# Nanobody design against a Dehalococcoides sensor histidine kinase

The target is a sensor histidine kinase from Dehalococcoides, possibly a single domain of it.

Target sequence: MKLTGMSAELTTDKTAPIPKPVAEVLYRIFHEAIWNAQRHSKASHIDVILKIVENGVRLAVIDDGCGFNLYKSLQSGKFGGLKSMRRRAELMGGSFNIESEIGKGTSIEVFIPFSVG

Starting nanobody, numbered sequentially rather than by an antibody scheme: QVQLQESGGGLVQPGGSLRLSCIASGRTDFILIMGWFRQVPGKERTFVSGITDPPGATYYVNSVKGRFTISRDRAKNTVYLQMNSLKPEDTAVYYCAALYLLTAATYWGQGTQVTVSS

In silico complex, binder last:
């Protein structure tokens, strides 16, 4: 069994109840983000940032791994995880941003407003 | 609230082993990550190891890689840290931590002392 050498950092600051429908969407997006980060097993560090902001909640998952060609993945038509994460965020009135480039890691950031809860 | 209770610390000689346990109770749905941090007096807590739920991805700080193994028993809401080949520099209070989505908070246990000395 090969053990990963990745470290992790967890960042929160303000505590507040998150409406369960919002939490369910964030939970699914987190799992997809982690699954994608795990597929790039060369990452040495991952940041998980969960913050309450003025009108909602922000989740970011940032790794320094291999990354992937975002344009090529979107053009292939085989990007279920990416499309699913974006759709879930947008249906809740939120936003989804992903940055990835070969050799530069992957950054996924999602915002969900509280107004949908 | 999430409540965390660590156990398994103690005094051990260099090269020895210990297994830490952390039982989560209360509202445990939507825990994103559980893991272990450690703290030496006068310094801040530092990451040791973590595990997600799911897919069960595991993470380790480089200084423990190959010596420590994190695992969990989902049915018991328990996370374990198997600590092998212990060194004096592993001496610290070990804290269990959980990142909980429904409150956007990290919850901490009370800590368990691990002492490695001859």
């Amino acid at each position: 069994m090969k053990l990963t050498g990745m470290s992790a950092e967890l960042t929160t600051d303000k505590t507040a109840p998150i409406p369960k429908p919002v939490a369910e969407v964030l939970y699914r997006i987190f799992h997809e983000a982690i699954w994608n980060a795990q597929r790039h097993s060369k990452a040495s560090h991952i940041d998980v940032i969960l913050k309450i902001v003025e009108n909602g909640v922000r989740l970011a998952v940032i790794d320094d791994g291999c990354g992937f060609n975002l344009y090529k993945s979107l053009q292939s038509g085989k990007f279920g995880g990416l499309k699913s994460m974006r759709r879930r965020a947008e249906l809740m009135g939120g936003s989804f941003n992903i940055e990835s480039e070969i050799g530069k890691g992957t950054s996924i950031e999602v915002f969900i407003p509280f107004s949908v809860g | 609230q999430v409540q965390l209770q660590e156990s398994g610390g103690g005094l051990v000689q260099p090269g020895g082993s210990l297994r830490l346990s952390c039982i989560a109770s209360g509202r445990t749905d939507f825990i994103l990550i559980m893991g272990w941090f450690r703290q030496v007096p006068g310094k801040e807590r530092t990451f040791v190891s973590g595990i997600t739920d799911p897919p069960g991805a595991t993470y380790y700080v480089n200084s423990v890689k190959g010596r420590f193994t994190i695992s969990r028993d989902r049915a018991k809401n328990t996370v374990y840290l198997q600590m092998n080949s212990l060194k004096p520099e592993d001496t610290a209070v070990y804290y269990c931590a959980a990142l909980y989505l429904l409150t956007a908070a990290t919850y901490w246990g009370q800590g368990t002392q691990v002492t490695v000395s001859s």

All structures and binding outcomes here are computed, not measured, and rest on how a model scores the interface.

## 1. Phe30Leu

Phe30Leu, in the binder's CDR1, is predicted to be harmful. The phenylalanine lies along a target helix, against Lys20, Ala23, Glu24 and Tyr27, whereas leucine reaches only Tyr27. The broad ring probably covers this surface in a way the smaller side chain cannot. The starting sequence remains the working design.

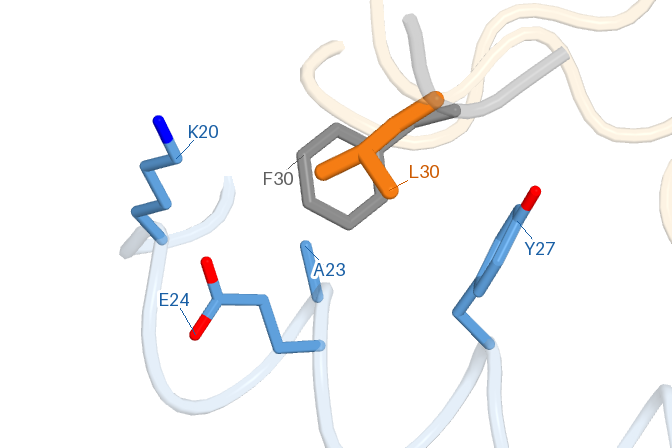
Phe30Leu, with the old side chain in gray, the new one in orange, and target Lys20, Ala23, Glu24 and Tyr27 in blue. Throughout, dashed lines are the polar contacts of just the one model drawn; the discussion ignores those that don't recur across predictions.

## 2. Phe30Lys + Thr52Val

This variant is far inferior by the score and is dropped. In the working design, binder Phe30 covers the target helix, and Thr52 in CDR2 rests on the target's own Phe30 and Ile34. The model cannot place the variant reliably, so its contacts are unknown, and neither mutation can be blamed individually.

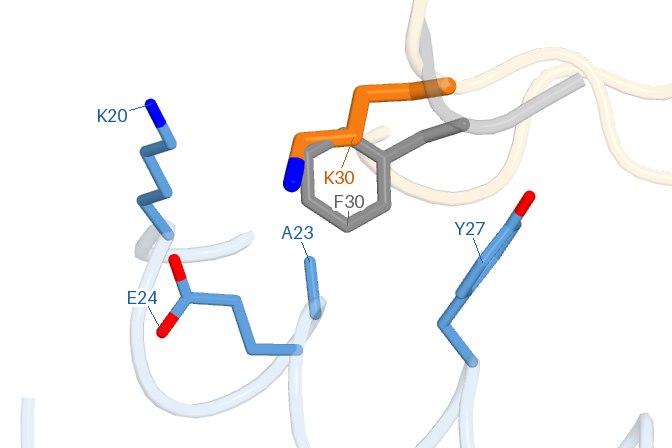
Phe30Lys, overlaid on the earlier pose, beside target Lys20, Ala23, Glu24 and Tyr27.

## 3. Tyr59Arg

Tyr59Arg, in CDR2, is predicted to be tolerated, but brings no gain and is not kept. Tyrosine sits against target Met6 and Ile46, while arginine forms a salt bridge with target Asp47. The binder shifts, and its Asp53 loses a backbone hydrogen bond to target Tyr27. The new charge pair may roughly offset what is lost.

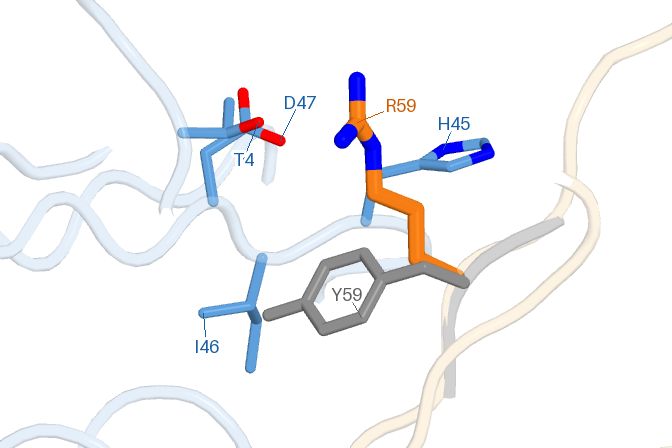
Tyr59Arg, with the old binder overlaid on the new pose, near target Thr4, His45, Ile46 and Asp47.

## 4. Tyr59Thr

Threonine at the same position is inferior by the score, so tyrosine stays. The shorter side chain touches target Gly5 and Met6 but no longer reaches Ile46. The framework gains contacts with target Leu3 and Thr4, yet binder Ile33 leaves target Phe30 and binder Asp53 again loses its backbone hydrogen bond. Unlike arginine, threonine has no salt bridge to offer, which may be why its losses count for more.

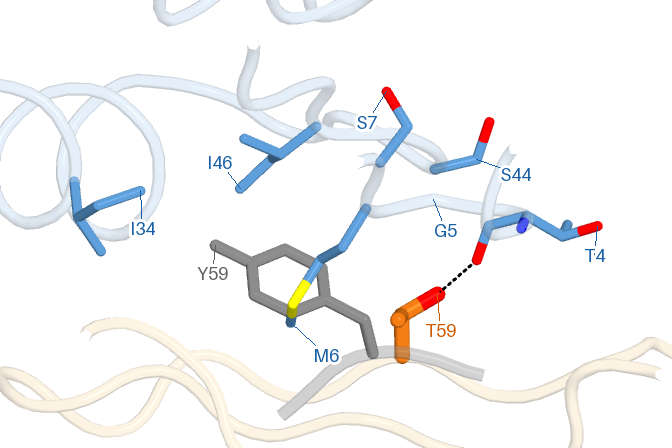
Tyr59Thr among target residues including Gly5, Met6, Ile34 and Ile46.

## 5. Ala105Gly + Thr106Lys

Together, these CDR3 mutations are predicted to be helpful, and both enter the working design. Binder Ala105 rests on target Thr15, whereas glycine only grazes Thr12 and Thr15. Binder Thr106 hardly reaches target Thr12, but lysine lies against target Leu10 and hydrogen bonds to its backbone.

Elsewhere, binder Leu99 gains contact with target Leu50, while binder Thr52 and Pro54 lose their packing against target Ile34 and His31, respectively. The benefit could come from the lysine's contacts, the glycine's flexibility or both.

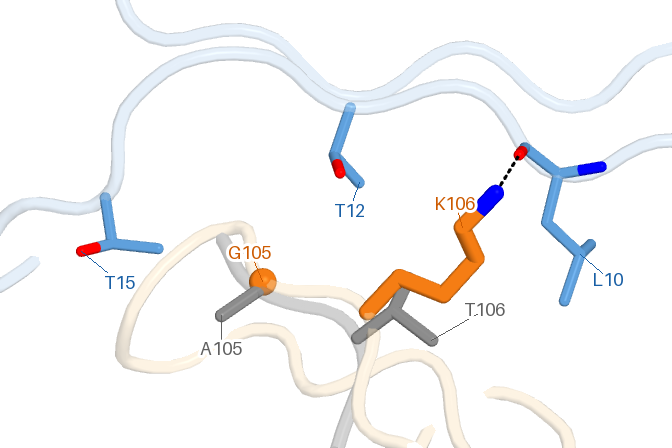
Ala105Gly + Thr106Lys with target Leu10, Thr12 and Thr15.

## 6. Ala104Gln

The prediction for Ala104Gln, also in CDR3, is severely damaging, and alanine is retained. Its methyl group nestles against Leu50 and Ile52 on a target strand. No dependable structure emerges for the variant, but a longer, polar side chain plausibly finds neither room nor hydrogen bond partners at this hydrophobic spot.

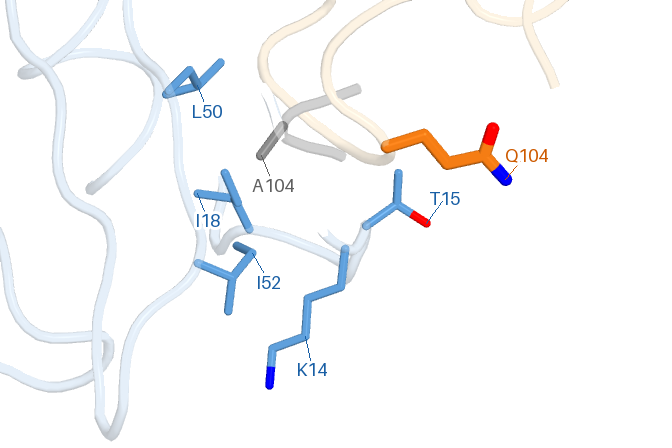
Ala104Gln, overlaid on the earlier pose, near target Ile18, Leu50 and Ile52.

## 7. Leu32Ala

Shortening CDR1's Leu32 to alanine is predicted to be harmful and is not carried forward. Leucine touches target Tyr27 and Phe30, and alanine keeps only Phe30. Binder Leu101 also loses target Ala23 and Leu50, although binder Leu102 picks up Ala23. Leucine's nonpolar bulk seems to fill the space beside the two rings and may help seat CDR3.

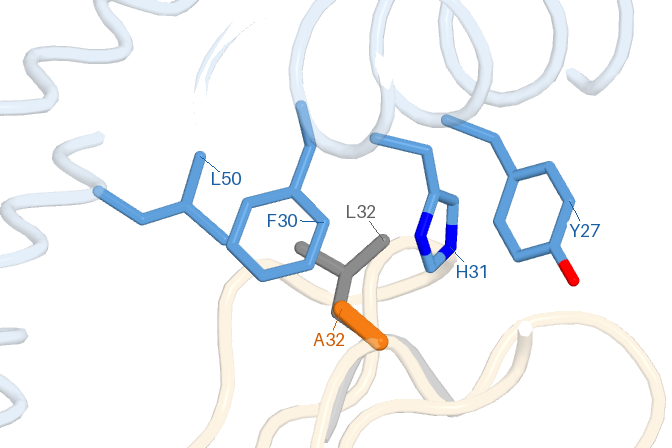
Leu32Ala with target Tyr27, Phe30, His31 and Leu50.

## 8. Ala57Trp

By the score, Ala57Trp in CDR2 is inferior, leaving the working design unchanged. Alanine touches target Gln38, and tryptophan touches both Gln38 and Ile34. The contacts do not explain the decline, a reminder that more contact need not improve a design.

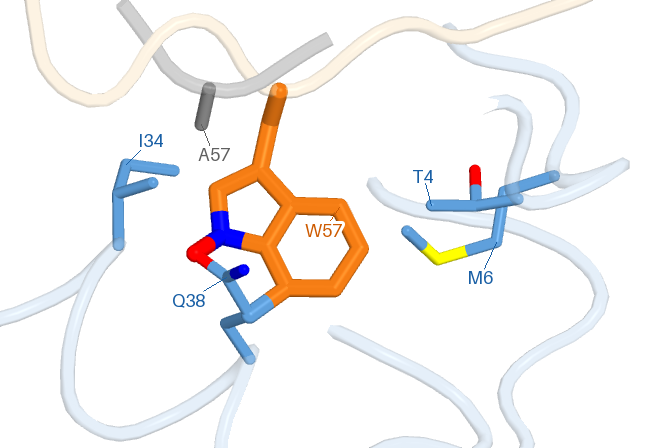
Ala57Trp with target Thr4, Met6, Ile34 and Gln38.

## 9. Pro54Leu

Pro54Leu, in CDR2, is predicted to be advantageous and joins the working design. Proline contributes a backbone hydrogen bond to target His31, while leucine lays its side chain against target Tyr27 and His31. Binder Ile33 also gains contact with target Val48, as do binder Thr52 and Pro55 with target Ile34. Leucine likely suits the two ring faces, and removing proline's constraint may let the loop settle along the helix.

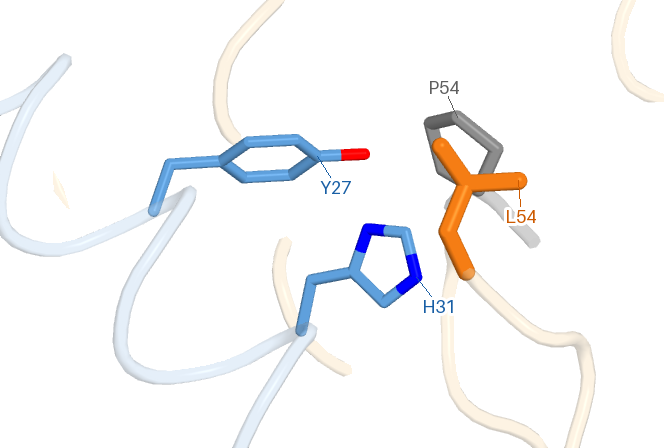
Pro54Leu beside target Tyr27 and His31.

## 10. Asp53Tyr

At the neighboring CDR2 position, Asp53Tyr is predicted to be damaging, so aspartate stays. It both touches and hydrogen bonds to target Tyr27, which the new tyrosine merely brushes. A contact gained between binder Leu102 and target Lys20 apparently does not make up for losing this short polar link.

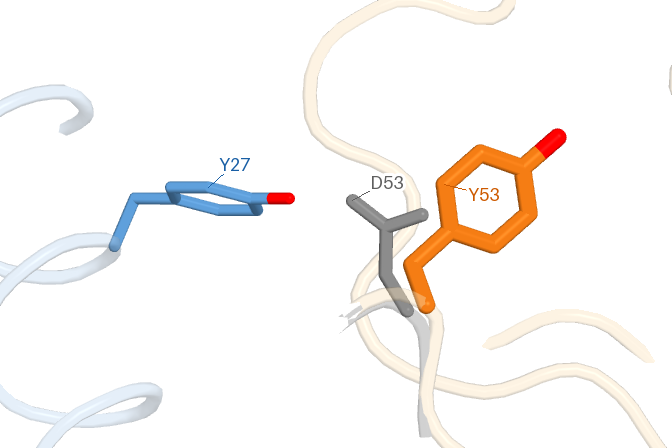
Asp53Tyr beside target Tyr27.

## 11. Leu54Ile + Lys106Tyr

The score places this variant as far inferior, and neither mutation is adopted. At binder position 54, isoleucine keeps target His31 but loses Tyr27, perhaps because it branches closer to the backbone than leucine. At position 106, tyrosine scarcely meets target Leu10, giving up lysine's packing and hydrogen bond. Binder Leu99 also parts from target Leu50. With both loops changed, each mutation's share of the loss is unknown.

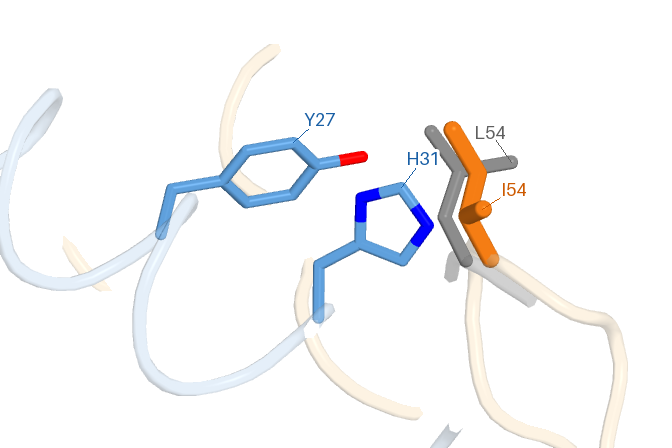
Leu54Ile beside target Tyr27 and His31.

## 12. Thr103Ser

Thr103Ser, in CDR3, is predicted to be harmful and is set aside. Threonine's backbone hydrogen bonds to that of target Ala16, whereas serine only skims target Thr15 and Ala16. The binder shifts: its Phe47 trades target Ser7 and Ala8 for Gly5, and its Lys106 loses the bond to target Leu10. Binder Ile33 and Leu99 gain target Met6 and Ala8, respectively. Serine has the same backbone atoms, so threonine's branched side chain may serve to hold them in position.

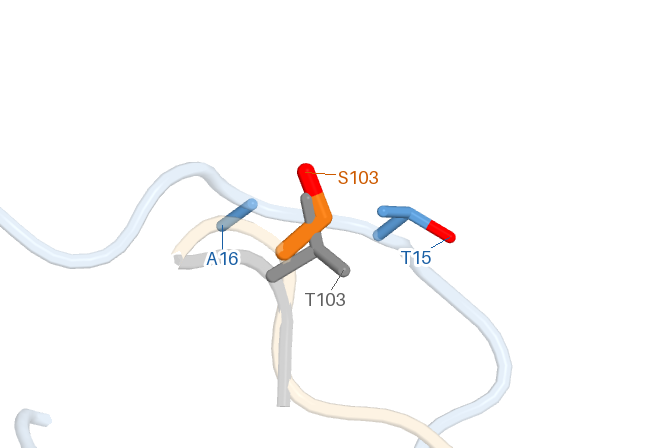
Thr103Ser with target Thr15 and Ala16.

## 13. Leu32Lys

Lysine at CDR1 position 32 is predicted to be highly damaging, and leucine is kept. Leucine lies against target Tyr27 and Phe30, while the variant yields no trustworthy pose. Taken with Leu32Ala, this suggests a site that needs nonpolar bulk, where burying a charge costs more than leaving a gap.

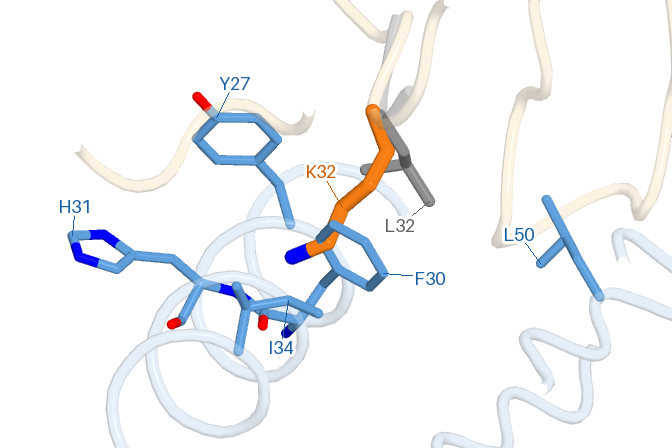
Leu32Lys, overlaid on the earlier pose, among target Tyr27, Phe30, His31, Ile34 and Leu50.

## 14. Lys106Ile

Lys106Ile, in CDR3, is predicted to be harmless, with no advantage that would displace lysine. Isoleucine gives up the packing and hydrogen bond at target Leu10 and leans on target Thr12 instead. That bond therefore appears dispensable when another contact takes its place.

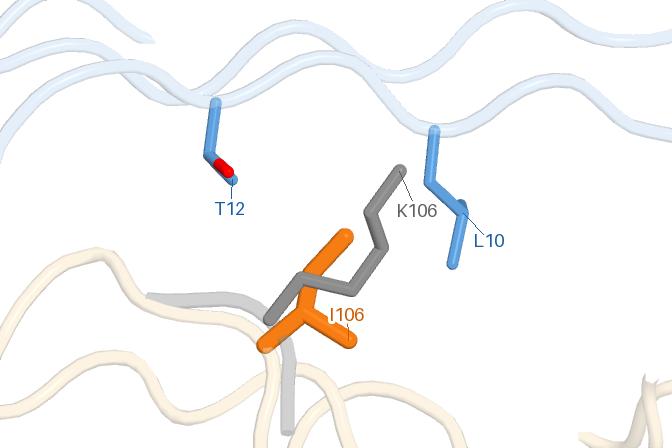
Lys106Ile with target Leu10 and Thr12.

## 15. Lys106Phe

Lys106Phe leaves the score about level, and lysine again stays. Phenylalanine touches target Leu10 and Thr12 without the hydrogen bond, while binder Ile33 loses target Val48 and binder Phe47 loses target Ser7. An aromatic ring can thus be accommodated here, so ring size alone is unlikely to explain variant 11.

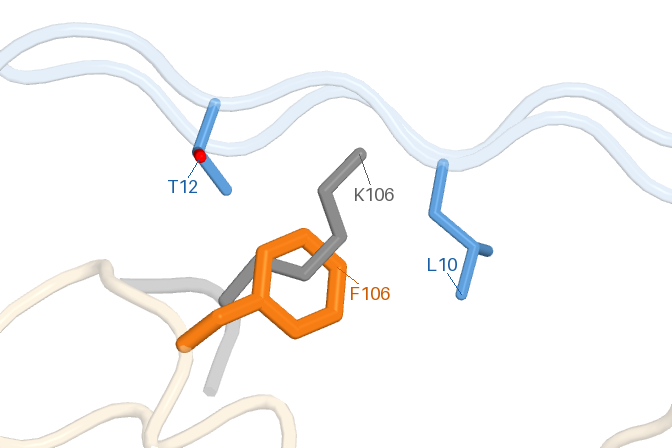
Lys106Phe with target Leu10 and Thr12.

## 16. Tyr59Phe

Tyr59Phe, in CDR2, is superior by the score and is carried forward. By now the tyrosine rests only on target Ile46, whereas phenylalanine reaches target Met6, Ala8, Ile34 and Ile46. Binder Ile33, Phe47 and Pro55 lose their respective contacts with target Val48, Ser7 and Ile34. Without the hydroxyl, the ring probably fits better into this hydrophobic patch, which threonine is too short to span and arginine exchanges for a salt bridge.

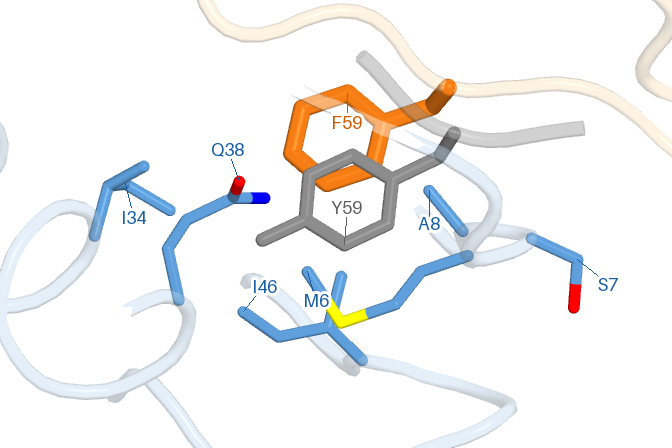
Tyr59Phe among target residues including Met6, Ala8, Ile34 and Ile46.

## Final design

The best design carries Pro54Leu + Tyr59Phe + Ala105Gly + Thr106Lys. It is far superior to the start by the score, and its interface is modelled with confidence.

Final sequence: QVQLQESGGGLVQPGGSLRLSCIASGRTDFILIMGWFRQVPGKERTFVSGITDLPGATFYVNSVKGRFTISRDRAKNTVYLQMNSLKPEDTAVYYCAALYLLTAGKYWGQGTQVTVSS

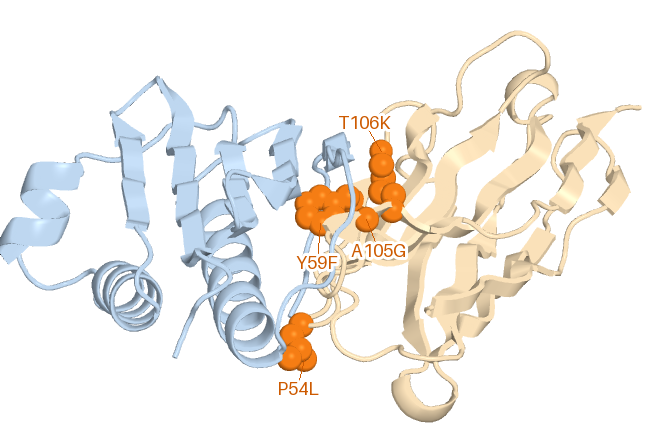
The final complex, with the target in pale blue, the binder in pale orange and the side chains that differ from the start as orange spheres.

## What this target wants from a binder

Along the target helix from Ala23 to Ile34, the predictions favor well-fitted nonpolar side chains on the binder: an aromatic ring at 30 and leucines at 32 and 54. Binder Asp53 adds a hydrogen bond to target Tyr27, and binder Leu101, never varied, spans the helix and target Leu50. At binder position 59, phenylalanine is the preferred partner for target Met6, Ala8, Ile34 and Ile46.

In the model, the backbones of binder Tyr60, Leu102 and Thr103 pair with those of target Met6, Ile18 and Ala16. The predictions favor keeping threonine at binder position 103 and a small alanine at 104. Binder Gly105 and Lys106 are favored as a pair, although 106 also accepts isoleucine or phenylalanine.

The binder changes they disfavor are smaller side chains at 30 and 32, a lysine at 32, threonine at 59, serine at 103, glutamine at 104 and bulky aromatics at 53 and 57. They also weigh heavily against Phe30Lys + Thr52Val and Leu54Ile + Lys106Tyr as combinations.